# Mutating a nanobody against a Streptomyces cysteine hydrolase

The target was a cysteine hydrolase family protein from Streptomyces mirabilis, possibly a single domain of it. The site was a patch of loops and helices, and the binder was a 118-residue nanobody.

Target sequence: MLLIDTVNDVFSEAGKAYRVYKEEFERIGILENLKTLLARAREQGCPVFHAPMSYTESDYTTWKHVSGVHHEMFDNRLFAEGSWGAHFHPDLAPADGEIVIAPHKNIDVLANTDLEVQMRQQDVEYIAVTGMVGTMCVESTARSCMEHGFHVTTSRTRQQPSADALHTTP

Starting nanobody: QVQLVESGGGLVQAGGSLRLSCAASGSTSGIVIMGWYRQAPGKQRDFLAVIDSDGDTQYADSVKGRFTISRDNAKNTAYLQMNSLKVEDTAVYYCAAGPSDPRSPYYWGQGTQVTVSS

Predicted structure:
């Protein structure tokens, strides 16, 4: 099971992205659905992978090629390394023996991280790709995993909000 | 290893105030984030407030304006000032503390009971 961006900025009240998605988040019940799926994966002894997004001060200040979605995240300082927002939600936090992959900087979690190495070292053939945002990090990562020869399943969690919802100012 | 000890809980009348303390001991040099959560009987644990080592704070909407988090970095202690207490604030209050590295777990206190009577 792969959990994407299960950090406080997305999943916790007062998280910088939580407010943008709050109404749809509550309508879908994604936190409760992920807690249920995670508990089931742990009961079955399935490998669990945690994929955090995190940016350093250097990332915020030195990038010369910033896409529209990175503009929104950088302007609001989402996922700032060392912040509470970049830390895992306590109900979805890694347990002992679960794998936290290197922080991803882009939408596809497979790209430029150790995710594939970690999955191959656990003999993973089937991966459930879960977390947020369904139309961005989750969908892009699921497609990339399929192109790399994994059997990909989506969880029965409901649809996540679109990426354009991140553009809403307070 | 880090140990968190909460204090300052108790019984208070509605409209009253309490100040909770959370003292961290042990290998505290890596602690960047301190926060408060609560859990009422039969409910899930709720986020309340967080403060980082620079003093930046974030609050749940349900307590904003009533609760104030602060910290003393020299003492490795966080405080939660709770004003205008309501009966629905009755819960066990937990301190949490964590390093900047998200791969390291948060540490949790054992909790202190707060009971607000009408």
């Amino acid at each position: 099971m792969l959990l994407i961006d299960t950090v406080n900025d997305v999943f916790s009240e007062a998280g910088k992205a939580y407010r943008v998605y709050k109404e749809e988040f509550e309508r879908i019940g994604i936190l409760e659905n992920l807690k249920t799926l995670l508990a089931r994966a742990r009961e079955q002894g399935c490998p669990v992978f945690h994929a955090p997004m995190s940016y350093t001060e250097s990332d915020y200040t030195t990038w010369k090629h910033v896409s529209g979605v990175h503009h929104e995240m950088f302007d609001n300082r989402l996922f700032a390394e060392g912040s509470w927002g970049a830390h895992f939600h306590p109900d979805l936090a890694p347990a002992d023996g679960e794998i936290v992959i290197a922080p991803h900087k882009n939408i596809d979690v497979l790209a430029n991280t150790d995710l594939e190495v970690q999955m191959r070292q656990q003999d993973v053939e089937y991966i459930a790709v879960t977390g947020m945002v369904g139309t961005m990090c989750v969908e892009s990562t699921a497609r990339s995993c399929m192109e790399h020869g994994f059997h990909v399943t989506t969880s029965r969690t409901r649809q996540q909000p679109s990426a354009d919802a991140l553009h809403t100012t307070p | 290893q880090v140990q968190l000890v909460e204090s300052g809980g108790g019984l208070v009348q509605a409209g009253g105030s309490l100040r909770l303390s959370c003292a961290a001991s042990g290998s505290t040099s890596g602690i960047v984030i301190m926060g408060w959560y609560r859990q009422a009987p039969g409910k899930q644990r709720d986020f309340l407030a967080v403060i980082d080592s620079d003093g930046d704070t974030q609050y749940a909407d349900s307590v904003k304006g009533r609760f104030t988090i602060s910290r003393d970095n020299a003492k490795n202690t966080a405080y939660l000032q709770m004003n205008s207490l309501k009966v629905e604030d009755t819960a066990v209050y937990y301190c949490a503390a964590g390093p900047s590295d998200p791969r390291s777990p948060y540490y949790w206190g054992q909790g202190t009971q707060v009971t607000v009577s009408s």

Structures and binding outcomes alike were computed, not measured. Residues are numbered sequentially along each chain, without an antibody scheme.

In the starting model, binder residues I33, F47, V50 and Q58 gathered around target W84, while the CDR3 loop lay along target H87 and F88. Each design was made from the best one so far, called the parent, and compared with it.

## S100N/Y106W

With S100N/Y106W in CDR3, predicted binding was on par with the parent. Binder S100 had rested on target G82, whereas N100 only grazed target H87. The tryptophan at 106 kept the tyrosine's contact with H87, reached target W84 and hydrogen-bonded to the target backbone at F88. These contacts brought no net gain, and the parent stayed.

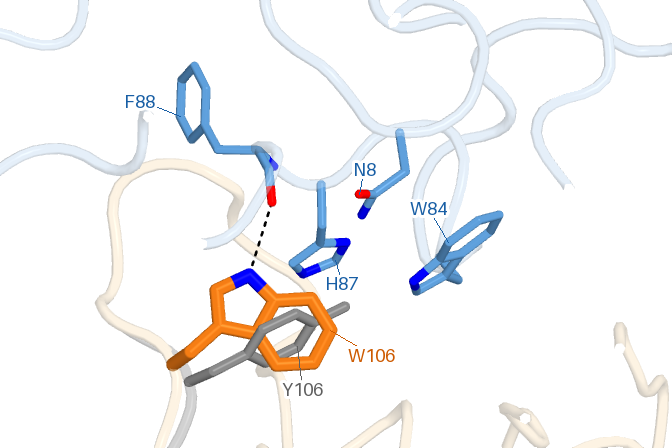
Y106W beside target N8, W84, H87 and F88, with the old side chain gray, the new one orange and target residues blue. Dashes in these pictures mark polar contacts in a single prediction; the text follows the consensus of the predictions, so the two can differ.

## P99R/D101S

P99R/D101S was predicted to bind more tightly than the parent. In CDR3, R99 kept the backbone hydrogen bond to target H87, while S101 lost the one made by the aspartate. Binder I33 and S100 gained contacts with target G82, and binder P102 reached target P52, though the salt bridge from binder R45 to target D91 disappeared. Replacing a rigid proline may have let the loop settle differently, but neither mutation was tested alone. Both were carried forward.

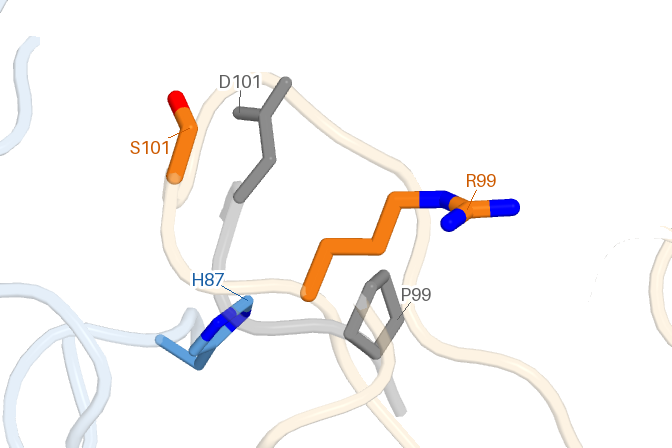
P99R/D101S beside target H87.

## S53F/P102Y

S53F/P102Y reduced predicted engagement with the target. Binder position 53, in CDR2, had no stable target contact before or after. In CDR3, Y102 kept the proline's contact with target P52 and spread onto H87, F88, V100 and P103. Binder I33 lost target G82, but the contacts do not readily explain the decline. The pair was dropped.

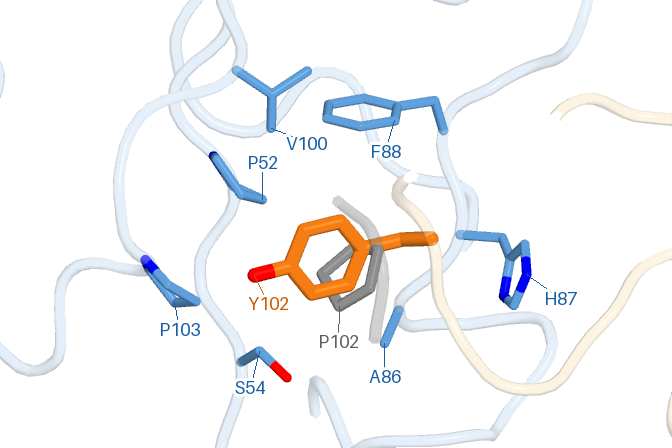
P102Y among target P52, S54, A86, H87, F88, V100 and P103.

## Q58K/G98Q

Q58K/G98Q made the modelled nanobody stickier toward the target. In CDR2, Q58 had only brushed target A14 and W84, and the longer lysine packed against them. In CDR3, glutamine supplied a side chain to lean on target H87, which glycine had scarcely reached. The salt bridge from binder R45 to target D91 also returned. Closer packing at either position could explain the gain, and this design became the parent.

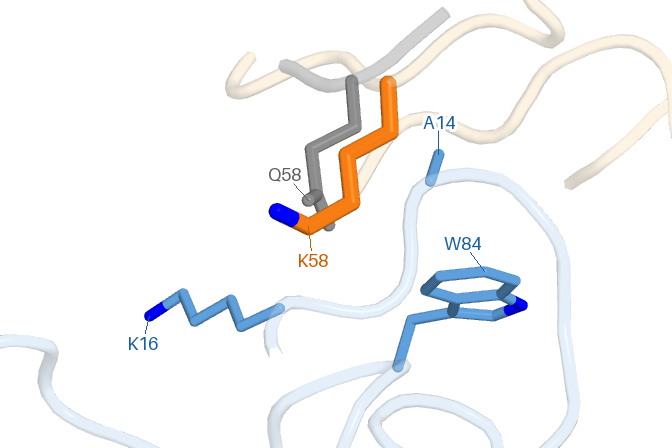
Q58K beside target A14, K16 and W84.

## S53T

The S53T mutation was neutral for predicted binding. Threonine added a methyl group at a CDR2 position where neither residue held a lasting contact with the target. Serine stayed.

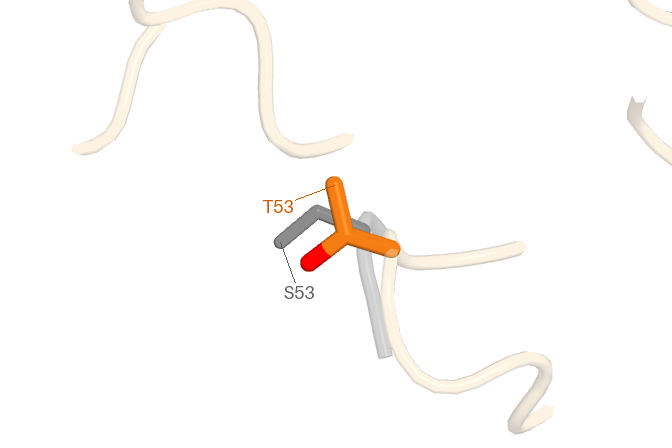
S53T, with no target residue close enough to draw.

## Y106H

The Y106H variant's computed binding was worse than the parent's. By now, Y106 in CDR3 hydrogen-bonded to target N8 and the backbone of F88, and lay against F88, P90 and A93. Histidine kept only P90, and binder P102 also lost its contact with target F88. Histidine can form hydrogen bonds, but was probably too short to reach these partners. It was not kept.

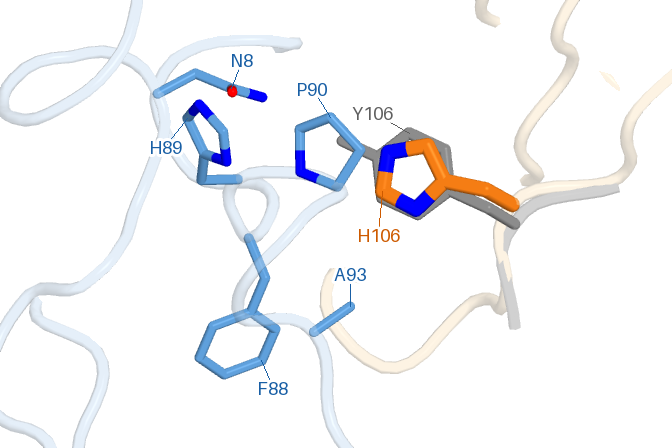
Y106H beside target N8, F88, H89, P90 and A93.

## V50L/K58S

V50L/K58S in CDR2 gave a poorer predicted binder. Leucine sat against target W84 as valine had, but the short serine lost the lysine's packing on W84 and only skimmed target A14. Either that loss or an awkward fit of the larger leucine could have been responsible. The parent was retained.

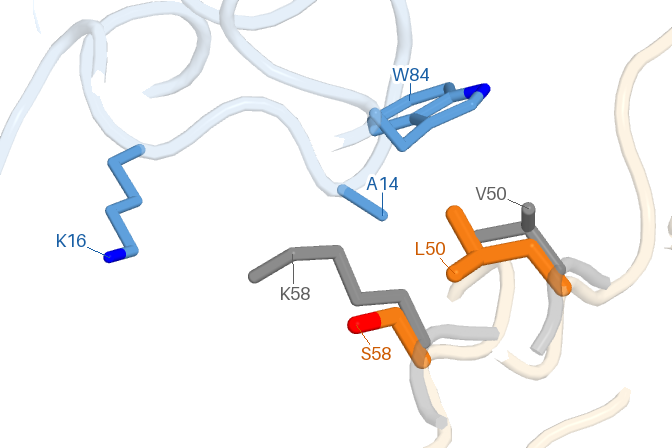
V50L/K58S beside target A14, K16 and W84.

## Y106F

Y106F was predicted to bind far more loosely than the parent and was discarded. This CDR3 mutation removed only a hydroxyl group. With it went the hydrogen bonds to target N8 and F88 and the packing on F88 and A93, leaving P90. The hydroxyl probably both bonded to the target and held the ring in place.

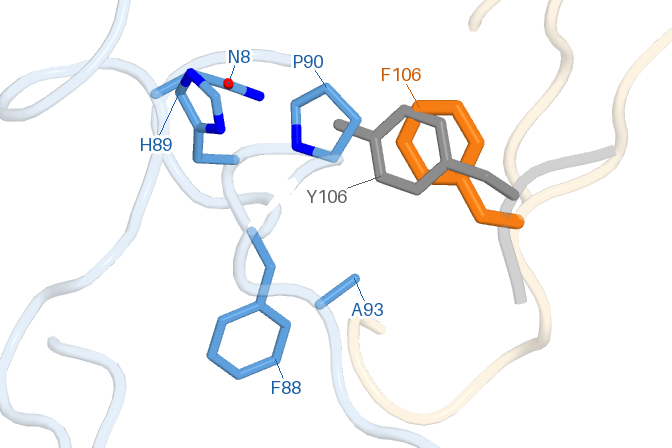
Y106F beside target N8, F88, H89, P90 and A93.

## Y59L/P102L

Y59L/P102L left predicted engagement comparable to the parent's. Binder position 59, in CDR2, hardly reached target A14 with either side chain. In CDR3, L102 kept the proline's contacts with target H87 and F88 and added P52, to no evident benefit. Neither mutation was adopted.

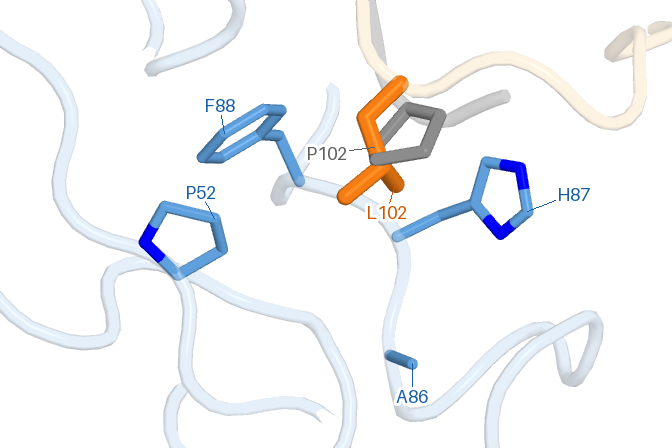
P102L beside target P52, A86, H87 and F88.

## I33V/R99V

I33V/R99V made the modelled nanobody less sticky. In CDR1, I33 had covered target S83, W84 and H87, but the smaller valine reached only W84. In CDR3, position 99 and neighboring S100 lost their backbone hydrogen bonds to target H87. Either mutation may have weakened the hold on that histidine, and both were dropped.

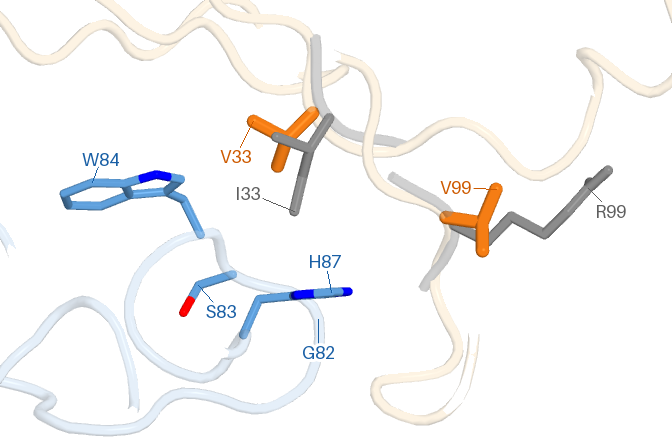
I33V/R99V beside target G82, S83, W84 and H87.

## V50F/Q98N

The V50F/Q98N pair hurt predicted binding badly. F50 in CDR2 still touched target W84, and N98 in CDR3 still touched target H87, but binder K58 lost W84. The bulky phenylalanine may have crowded the space around that tryptophan, though the shorter side chain at 98 could also have mattered. The parent stayed.

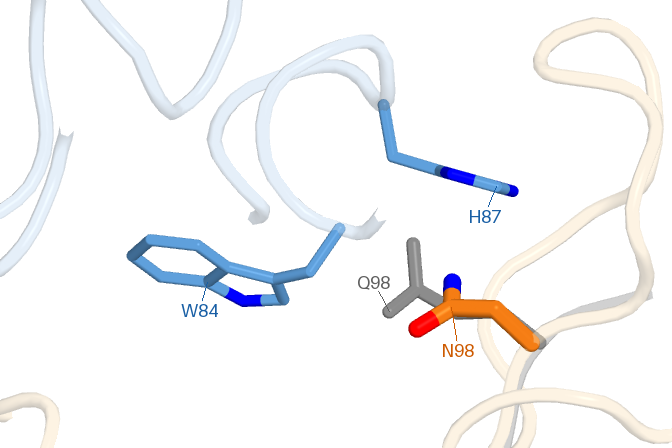
Q98N beside target W84 and H87.

## V32I/R103K

The V32I/R103K variant's computed binding was equivalent to the parent's. In CDR1, isoleucine firmed up a marginal contact with target G82. In CDR3, lysine stayed against target V100 but lost the arginine's hydrogen bond to its backbone. The effects may have been small or may have cancelled, and neither mutation was kept.

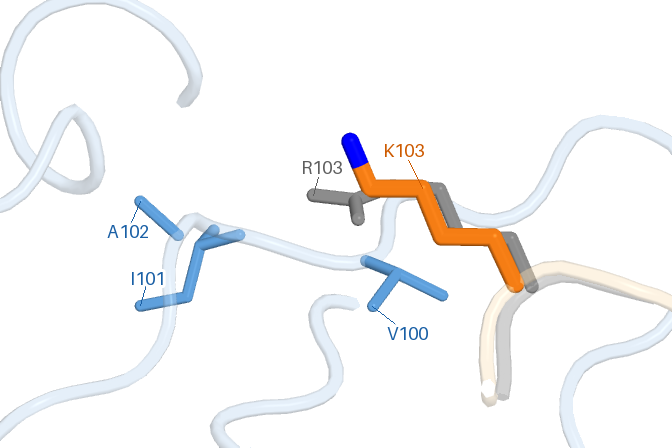
R103K beside target V100, I101 and A102.

## K58Q/P102Y

With K58Q/P102Y, the nanobody was expected to bind about as well as the parent. Q58 in CDR2 held on to target W84 but lost A14. Y102 in CDR3 traded target H87 and F88 for P52, V100 and P103, while binder S101 gained a backbone hydrogen bond to target H87. This rearrangement offered no clear advantage, so the parent remained.

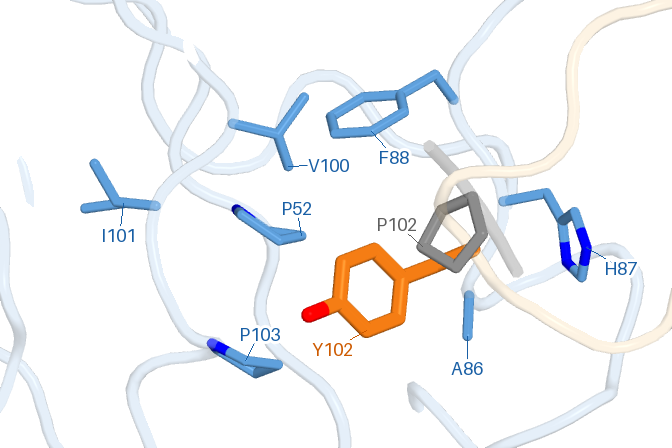
P102Y among target P52, A86, H87, F88, V100, I101 and P103.

## Q98L

Q98L was predicted to tighten binding. Like glutamine, leucine at this CDR3 position lay against target H87, and its nonpolar side chain may have suited the ring better. In the binder framework, Y37 gained a hydrogen bond to target W84 and Q44 packed against target E32, although binder I33 and S100 lost contacts with target H87. The mutation was carried forward.

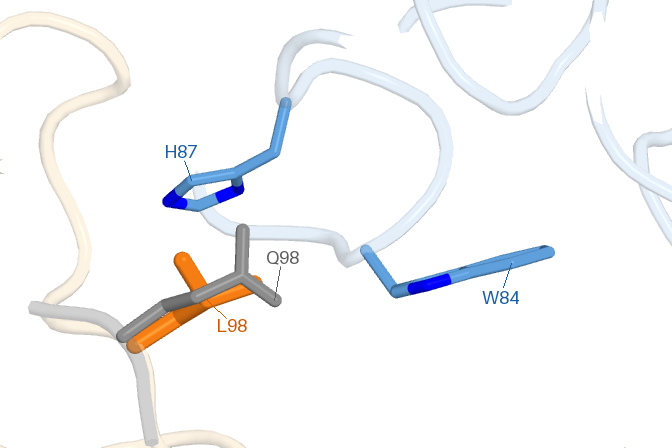
Q98L beside target W84 and H87.

## K58Q/Y106L

K58Q/Y106L lowered predicted engagement relative to the new parent. Q58 in CDR2 kept target W84 and swapped packing on A14 for a hydrogen bond to its backbone. L106 in CDR3 lost the tyrosine's hydrogen bonds and retained only target P90. That echoed the histidine and phenylalanine variants, making Y106L the likelier cause, though it was not tested alone. The pair was dropped.

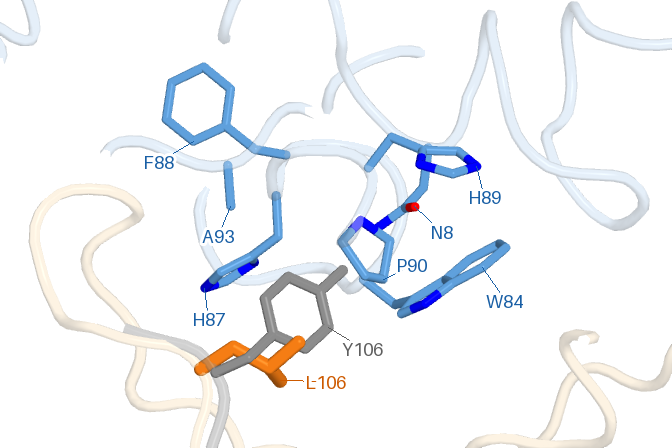
Y106L among target N8, W84, H87, F88, H89, P90 and A93.

## Q58K/G98L/P99R/D101S

The best design was the one produced by Q98L. It differed from the start by Q58K/G98L/P99R/D101S and was predicted to bind far better, with a confidently modelled interface.

Final nanobody: QVQLVESGGGLVQAGGSLRLSCAASGSTSGIVIMGWYRQAPGKQRDFLAVIDSDGDTKYADSVKGRFTISRDNAKNTAYLQMNSLKVEDTAVYYCAALRSSPRSPYYWGQGTQVTVSS

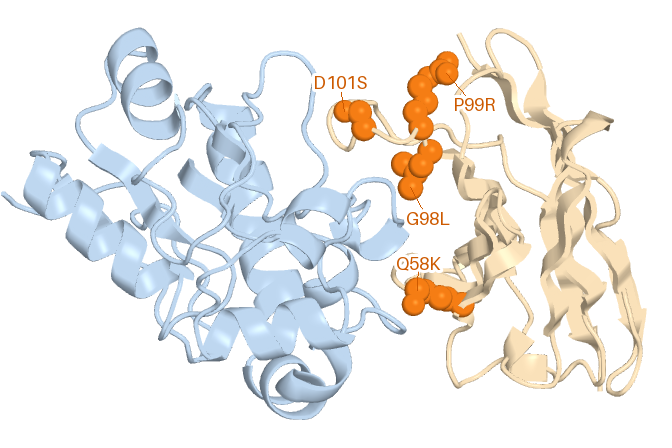
The final complex, with the target pale blue, the binder pale orange and side chains that differ from the start as orange spheres.

## What this target wants from a binder

The predictions favor close packing around target W84 and H87. Binder I33, F47, V50 and K58 surrounded the tryptophan, and glutamine at 58 was tolerated in one pairing. At the histidine, the models favor leucine at binder 98 and a backbone hydrogen bond from position 99, where arginine arrived together with S101.

In this setting they strongly favor tyrosine at binder 106, hydrogen-bonding to target N8 and the F88 backbone. Tryptophan, tolerated in an early pairing, also bonded to that backbone. The unmutated framework supplied further polar contacts: binder Y37 to target W84, Q44 to target E32 and K35, R45 to target D91, and D61 to target R19.

The predictions argue against side chains at binder 106 that lose the hydrogen bonds. Less certainly, because the mutations came in pairs, they discourage extra bulk at 50, serine at 58, asparagine at 98, phenylalanine at 53 and valine at 33 or 99. Larger residues at binder 102 touched more of the target, but no design carrying one improved predicted binding.